# Editing a minibinder against a TetR-like protein

The target was a TetR-like C-terminal domain-containing protein from Actinomycetes.

Target sequence: MAAVQTEARRRPGRPRDEELEQLVLDAALDLIDSEQEITVSKLVELSGVSRAAIYRRWPSMTLLIASALNIGRVVQPAINVDGDLRQNIFDSLYGRSLEQAAQMYSESRFRHRIRLVMADRELQRTYWESHVKRRRIPVEDALREAVSRGMLRRDLDVEACFDTLAGVAYYQLVVRGEAIRLPETRARLEAAFETVWRGMILAS

Starting binder sequence: MSDEEELSELLDQYARARERLRAVFRRRAARRRQDPSSPEARKQQKRDDAEDQAEALALIKRLQDLNEQISAAMERIYRR

Predicted complex (target, then binder):
């Protein structure tokens, strides 16, 4: 087998359903990034996947677009409550460094995502139900565990806490319109996190 | 290589692979807007489409593998 045929490596195998799914979703993401309308005809053109296969996999374009918006959103690992909890929560939300934050939050893709979900409430609800809810689990689990251990106040509303911490980032990116990679943006996130953190550790 | 340096390199590789996939999509779209002028041109277009499809699938598999490596690197970093 030392003389592996180049032609053999070029033969298309039958892609698994998961591979075809990802190919279509990445085509949809390309349309999103280039601000083009997402239609089945364009998806067929870009991906080479048949109309029938696309309709079989996604009953609606809303479900397809919601899945595409989740591409590249790295699932955060479980947070070590026994380590530096404060820092580990901060890093999970906002990245360990300016470089990581910039890589986690592509400014261009973030802006396209916000535009799409604000224009379409069904898409907004679908994206929340299908993807966004899951991404907050590692932080919420860490907060609940920390509460159970007495590290944080017993009456902490974990969901409200997460909403507050996520909301600060959205205020910077959406309301101020400032990039996550800016040192000033990170300094504001650190200051806001300290305020919330002090409220989380107060005895009730 | 530290876990932080590995993560940064993996994220760069992920970004480059995605740009290559985008180029494949654009190449396919541009080709499909052209009508082949002969049976020979039509056959060449089909071969080019098959090559692009194979490249796209290979890039998808690489992106999936990179995602797994990125997740593993992040787990090691955040375990402390």
């Amino acid at each position: 087998m030392a003389a592996v045929q180049t032609e053999a490596r070029r033969r298309p195998g039958r892609p698994r359903d998961e591979e075809l799914e990802q190919l279509v979703l990445d085509a949809a993401l390309d349309l999103i990034d280039s601000e083009q309308e997402i239609t089945v005809s364009k998806l067929v053109e870009l991906s080479g996947v048949s109309r029938a296969a696309i309709y079989r996999r996604w009953p609606s374009m809303t479900l397809l677009i919601a899945s595409a918006l989740n591409i590249g959103r790295v699932v955060q690992p479980a947070i070590n409550v026994d380590g530096d909890l404060r820092q580990n929560i901060f890093d999970s939300l906002y990245g360990r460094s300016l470089e990581q934050a910039a890589q986690m939050y592509s400014e261009s893709r973030f802006r396209h995502r916000i535009r799409l979900v604000m224009a379409d409430r069904e898409l907004q609800r679908t994206y929340w139900e299908s993807h966004v809810k899951r991404r907050r689990i590692p932080v919420e689990d860490a907060l609940r565990e920390a509460v159970s251990r007495g590290m944080l106040r017993r009456d902490l509303d974990v969901e409200a806490c997460f909403d507050t911490l996520a909301g600060v980032a959205y205020y910077q990116l959406v309301v101020r319109g400032e990039a996550i990679r800016l040192p000033e943006t990170r300094a504001r996130l650190e200051a806001a996190f300290e305020t919330v953190w002090r409220g989380m550790i107060l005895a009730s | 290589m530290s876990d932080e340096e590995e993560l940064s390199e993996l994220l760069d590789q992920y970004a480059r692979a995605r740009e290559r996939l985008r180029a494949v999509f654009r190449r396919r779209a541009a080709r499909r807007r052209q009508d082949p002028s002969s049976p020979e041109a039509r056959k060449q277009q089909k071969r080019d489409d098959a090559e692009d499809q194979a490249e796209a699938l290979a890039l998808i598999k690489r992106l999936q593998d990179l995602n797994e490596q990125i997740s593993a690197a992040m787990e090691r970093i955040y375990r402390r």

All structures and binding outcomes described here were predicted by computation, and none was measured experimentally.

## Step 1: E75→R

With E75→R, the binder was predicted to bind better than the starting design, and this variant became the baseline. The edit reversed a charge on helix 2, but either side chain only grazed target P77. Elsewhere, binder S8 switched its hydrogen bonding from target E99 to Q103, and binder Q53 gained a hydrogen bond to the backbone of target S47. The local contacts did not explain the gain.

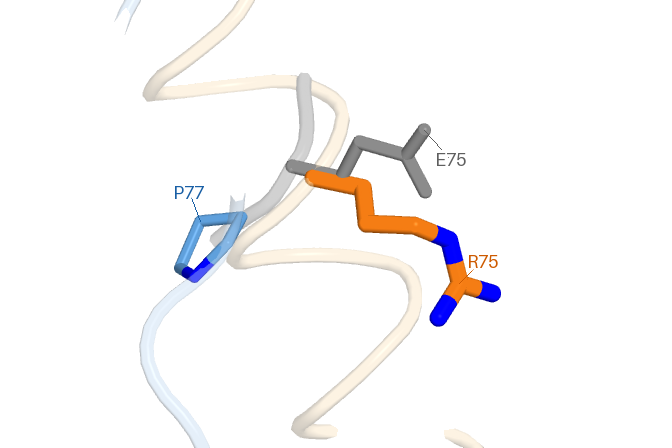
E75→R beside target P77, with the old side chain gray, the new one orange and the target blue. Throughout, dashed lines are the polar contacts of just the one model drawn; only those that persist from model to model count as bonds in the text.

## Step 2: A54→Q

A54→Q brought essentially no change in predicted binding, and the baseline stood. Neither residue made a lasting target contact from this helix 2 position, so the added amide apparently had no partner.

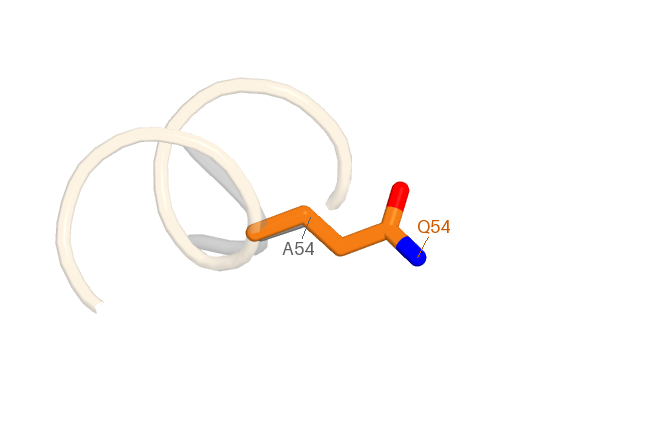
A54→Q, with no target residue near enough to draw.

## Step 3: M74→V

Against the baseline, M74→V lost heavily on predicted binding and was dropped. From helix 2, methionine had lain against target V74, P77 and M104, whereas valine reached only P77. Hydrogen bonds from the binder's S8 backbone and D12 to target Q103 also disappeared. Valine, short and branched close to the backbone, may have fitted both the helix and this nonpolar patch poorly.

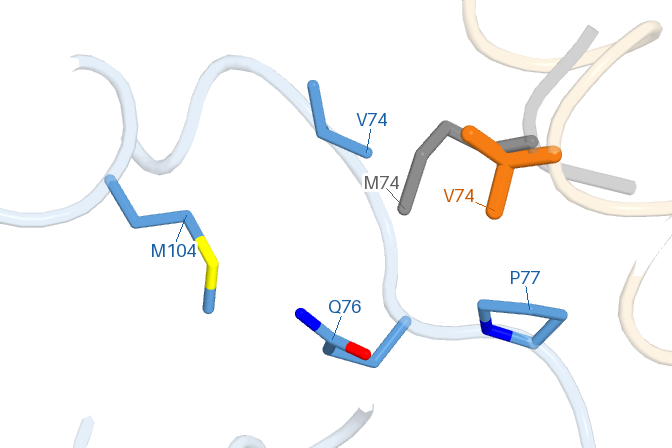
M74→V with target V74, Q76, P77 and M104.

## Step 4: R26→Y

R26→Y yielded a binder modelled to grip the target far less firmly than the baseline, and was rejected. On helix 1, arginine had only brushed target D30. Tyrosine hydrogen-bonded to target D30 and Q36 and rested on L46, but the binder shifted, losing the salt bridge from its R22 to target D33 and hydrogen bonds to target Q103. The new contacts probably came at the expense of the wider fit.

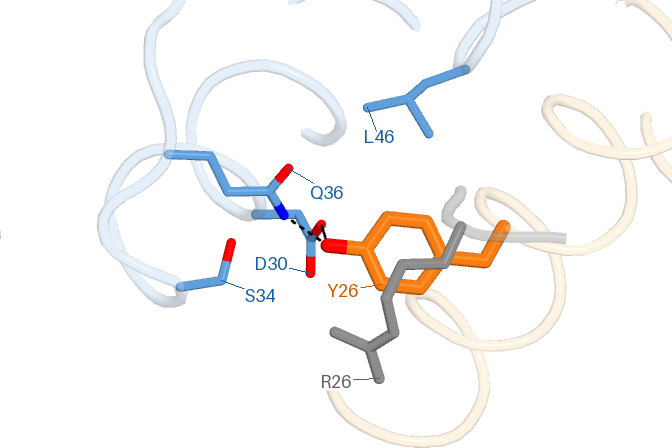
R26→Y with target D30, S34, Q36 and L46.

## Step 5: F25→I

When F25→I was made, predicted binding fell far below the baseline, so phenylalanine stayed. Its ring on helix 1 had spanned target L23, D26, A27, D30 and L46, of which isoleucine retained only D26 and L46. Binder L11 gained contact with target Q100, while binder S8 and D12 lost their hydrogen bonds to target Q103. The site seemed to need a broad ring as well as hydrophobicity.

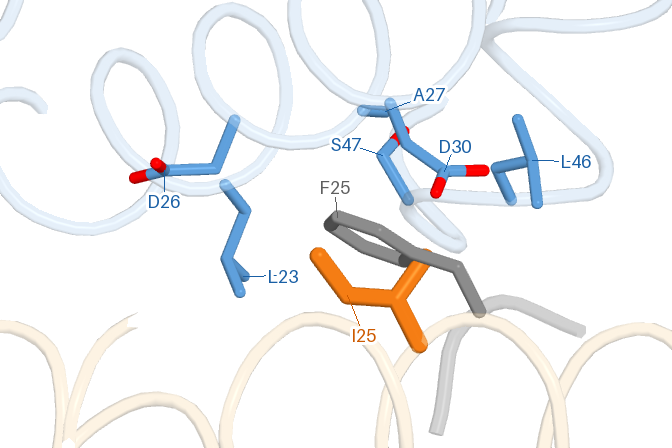
F25→I with target L23, D26, A27, D30 and L46.

## Step 6: D65→S

D65→S registered as no real change in computed binding and was not carried forward. Neither side chain engaged the target steadily from helix 2. New contacts elsewhere, from binder L11 to target M104 and binder K61 to target E19, brought no evident benefit.

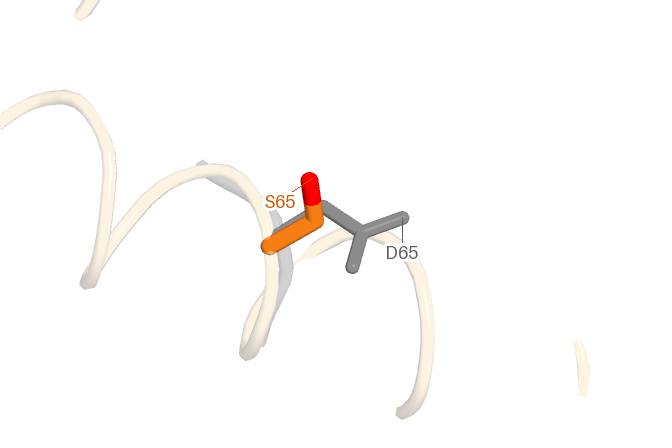
D65→S, with no target residue within drawing range.

## Step 7: R26→N, R28→N, Q64→Y, Y78→N

Set against the baseline, R26→N, R28→N, Q64→Y and Y78→N lost badly on predicted binding and were discarded. The variant could not be placed reliably on the target.

In the baseline, binder R26 and Q64 had made only glancing contacts, but R28 had hydrogen-bonded to the backbone of target L46 and S47. Binder Y78, near the end of helix 2, had lain against target P77, D91, S92 and R96 and hydrogen-bonded to the D91 backbone. Shortening R28 and Y78 was plausibly costly, though no edit was isolated.

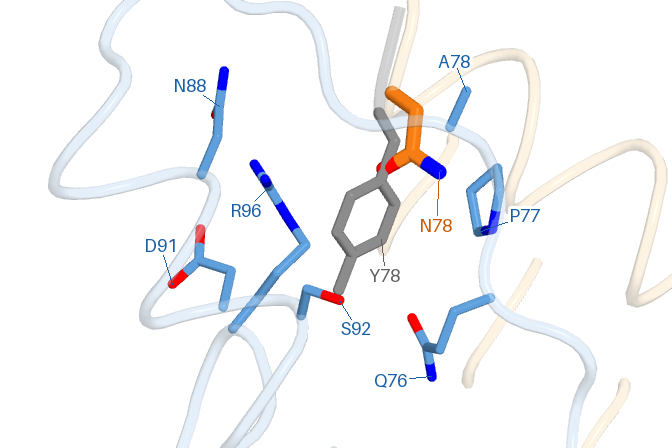
Y78→N overlaid on the earlier pose, near target P77, D91, S92 and R96.

## Step 8: R28→Q, R32→M, Q53→A, I77→L

R28→Q, R32→M, Q53→A and I77→L produced a binder expected to hold far less firmly, and the baseline was kept. No dependable bound arrangement emerged. Binder R28 and Q53 had both hydrogen-bonded to the backbone of target S47, while binder R32 had leaned on target E45 and binder I77 on target R96. Removing positive charge near an acidic residue may have hurt, as may losing hydrogen bonds, but the effects could not be separated.

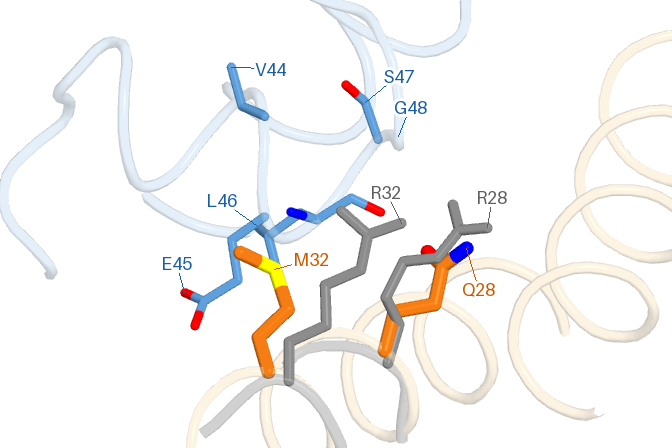
R28→Q and R32→M overlaid on the earlier pose, beside target V44 through G48.

## Step 9: I60→D

With I60→D, the binder was predicted to bind far worse than the baseline, and the edit was rejected. Isoleucine on helix 2 had nestled against target E19, Q22, L23 and D26, whereas the variant had no reliable placement. Aspartate probably both removed nonpolar packing and brought a negative charge close to the target's carboxylates.

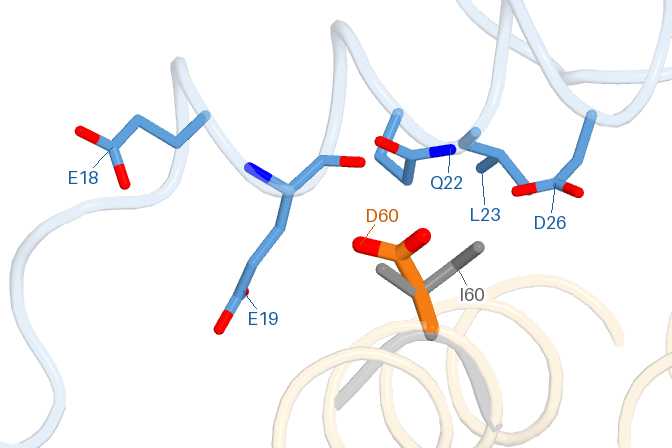
I60→D overlaid on the earlier pose, with target E18, E19, Q22, L23 and D26.

## Step 10: E4→Y, A29→K, R32→N, I60→P

E4→Y, A29→K, R32→N and I60→P marked a large regression in predicted binding and were dropped. How the variant would sit on the target was uncertain. On helix 1, binder E4 had formed a salt bridge with target R96, and binder A29 and R32 had bordered target E45. Proline, lacking a backbone amide hydrogen, could have distorted helix 2 where I60 had met the target, although any of the edits might have contributed.

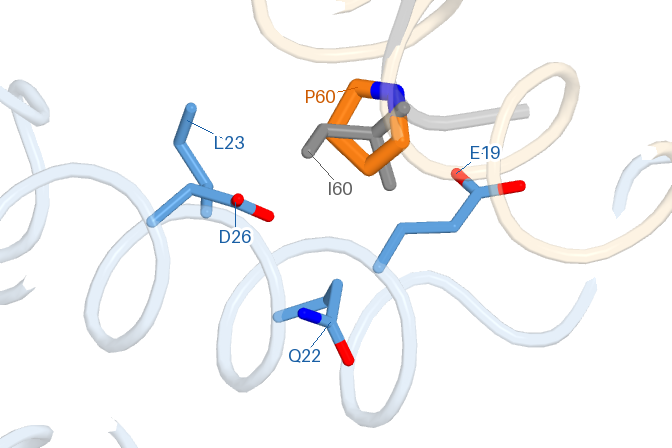
I60→P overlaid on the earlier pose, with target E19, Q22, L23 and D26.

## Step 11: E6→L, Q53→K, Q64→K, M74→L

Against the baseline, E6→L, Q53→K, Q64→K and M74→L won on predicted binding, and all entered the new baseline. Position 6 on helix 1 had no stable target contact before or after. On helix 2, K53 exchanged glutamine's hydrogen bond to target S47 for packing against target L23, despite the like charge of target R16 nearby. Binder K64 settled against target Q22, which glutamine had only skimmed.

Binder L74 touched only target P77, as valine had in step 3, so losing methionine's other contacts was unlikely to be the whole reason for that result. Elsewhere, binder N67 gained contact with target G72, while binder R22, F25 and R28 lost links to target D33, L23 and L46, respectively. A more positive binder may have suited this acidic surface, but no single edit could be credited.

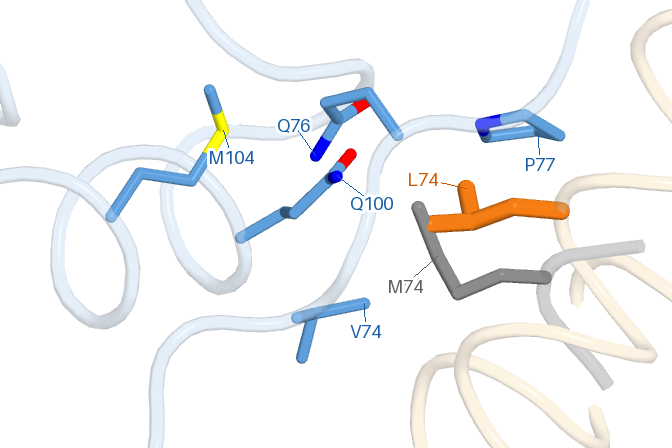
M74→L with target V74, Q76, P77, Q100 and M104.

## Step 12: K64→R, L74→M, R75→E, R79→A

K64→R, L74→M, R75→E and R79→A gave a binder modelled to grip about as firmly as the baseline, which remained in place. All lay on helix 2. R64 traded packing against target Q22 for a salt bridge with target E18, and methionine recovered contact with target V74 and M104. Binder E75 still touched target P77, and A79 kept its backbone hydrogen bond to target N80. Since this set reversed step 1, arginine at 75 appeared dispensable here, although gains and losses could have cancelled.

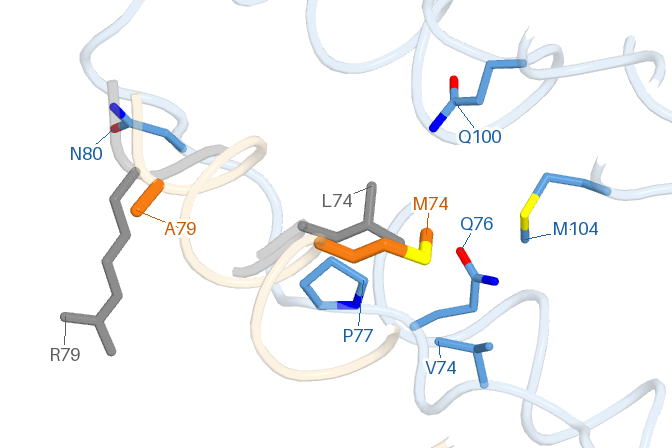
L74→M and R79→A with target V74, P77, N80 and M104.

## Step 13: R18→Y, R22→Y, R26→L, L57→Y

Once R18→Y, R22→Y, R26→L and L57→Y were made, predicted binding was far worse, and the baseline stood. The modelled complex was too uncertain to interpret. Binder R18 and R22 had formed salt bridges with target D26 and D30, respectively, and binder R26 had hydrogen-bonded to target S34. Binder L57 had covered target E19 and L23. Stripping arginines from helix 1 probably spoiled the charge match, though the bulkier ring at 57 could also have interfered.

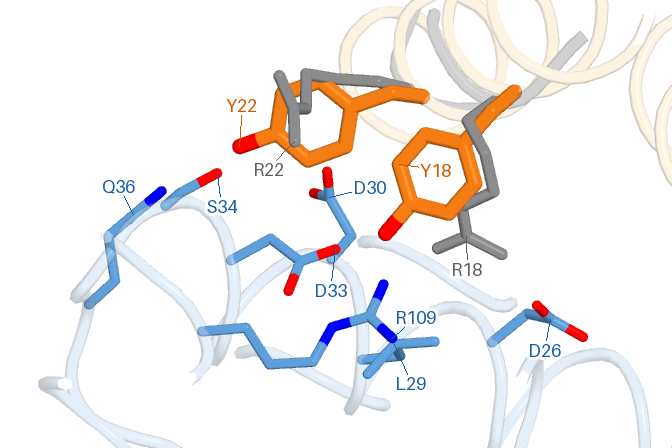
R18→Y and R22→Y overlaid on the earlier pose, near target D26, D30, D33 and R109.

## Step 14: L7→Q, R18→Y, R28→N, Y78→N

L7→Q, R18→Y, R28→N and Y78→N amounted to a steep decline from the baseline in computed binding and were not kept. Binder Q7 reached target P77 and the A78 backbone, whereas leucine had grazed target R96 and Q100. Binder Y18 replaced the salt bridge to target D26 with hydrogen bonds to target D33 and R109. Binder N28 bonded to the target backbone at E45 and L46 instead of S47.

Binder N78 gave up tyrosine's packing and hydrogen bonds, scarcely reaching target A78. The binder shifted, and its E4 lost the salt bridge to target R96. The new contacts apparently could not replace the old, though the responsible edits remained unresolved.

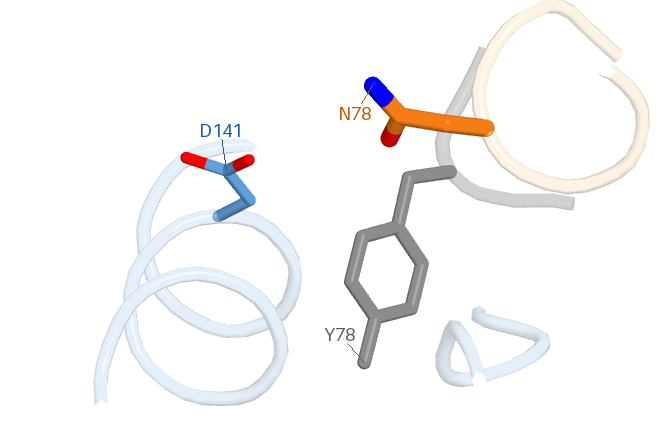
Y78→N with target D141, the old binder superimposed on the new pose.

## Step 15: F25→L, R28→T, R33→N, L74→S

Compared with the baseline, F25→L, R28→T, R33→N and L74→S lost by a wide margin on predicted binding and were rejected. No trustworthy bound structure resulted. The edits removed the F25 ring, the arginines that had bonded to target S47 and E45, and the leucine resting on target P77. Smaller side chains may have weakened several parts of the interface at once.

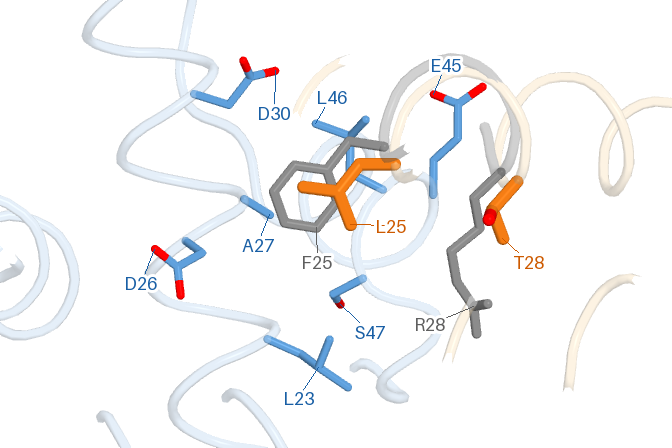
F25→L and R28→T with target D26, A27, E45, L46 and S47.

## Step 16: S8→K, F25→I, R32→E, S71→T

S8→K, F25→I, R32→E and S71→T yielded a far weaker predicted grip, leaving the baseline unchanged. The variant's position on the target was unresolved. F25→I had already been damaging alone, making it a plausible contributor. In addition, binder E32 risked repelling target E45, and binder S8 had hydrogen-bonded to target E99. Binder S71 had only lightly touched target V74 and V75.

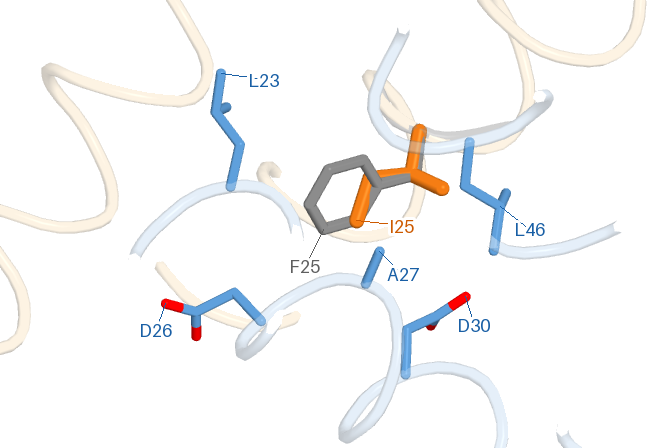
F25→I overlaid on the earlier pose, with target L23, D26, A27, D30 and L46.

## Step 17: A50→E

With A50→E, the binder was predicted to bind about as well as the baseline, and the edit was not adopted. Neither residue held a target contact from this helix 2 position, which probably explained why a negative charge was tolerated here but not at 60.

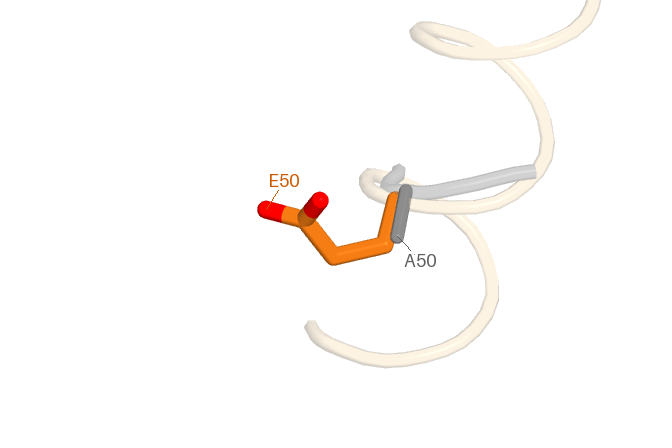
A50→E, with no target residue close enough to show.

## Step 18: R18→K, R26→W, K53→I, A56→V

R18→K, R26→W, K53→I and A56→V represented a large regression in predicted binding and were set aside. The new contacts could not be established. Lysine preserved the charge at 18, but perhaps not arginine's fit against target D26 and L29. Tryptophan replaced the arginine bonded to target S34, while isoleucine and valine introduced branched side chains near target L23. Any of these might have disturbed the fit.

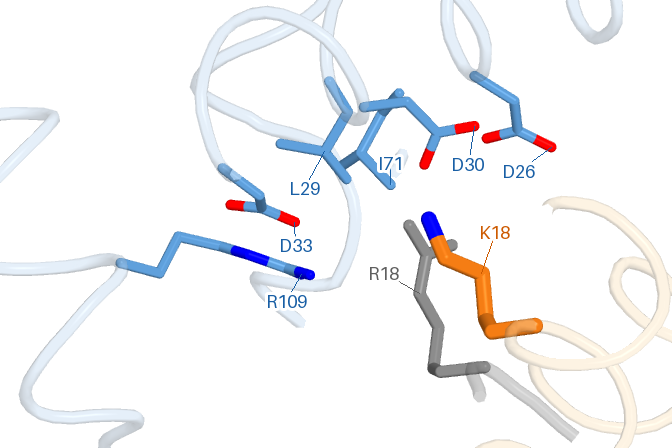
R18→K with target D26, L29, D30, D33 and R109.

## The final design and what the target favored

The best design was the baseline from step 11, carrying E6→L, Q53→K, Q64→K, M74→L and E75→R. It was predicted to bind far better than the starting design.

Final binder sequence: MSDEELLSELLDQYARARERLRAVFRRRAARRRQDPSSPEARKQQKRDDAEDKAEALALIKRLKDLNEQISAALRRIYRR

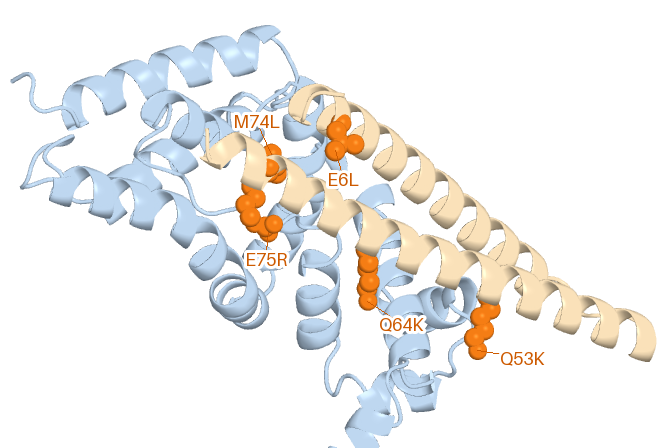
The final complex, with the target pale blue, the binder pale orange and side chains that differ from the start as orange spheres.

The predictions favored a nonpolar center, with an aromatic ring at binder position 25 against target A27 and L46 and a hydrophobic side chain at 60 against target L23. At binder position 74, beside target P77, they accepted leucine or methionine. Single edits argued against isoleucine at 25, aspartate at 60 and valine at 74.

Around that center, the favored designs kept arginines at binder positions 18 and 22 for target D26 and D30, and at 28, 32 and 33 for the target's E45 to S47 stretch. They also kept binder Y78 against target P77, D91 and S92, and binder E4 paired with target R96. Lysines at 53 and 64 accompanied an improvement. These preferences were less certain because they rested on combined edits.

Edits outside the interface, at binder positions 50, 54 and 65, made little difference. The predictions disfavored removing several helix 1 arginines together, combinations that shrank Y78, and a tyrosine at 26 that added local contacts while displacing the binder.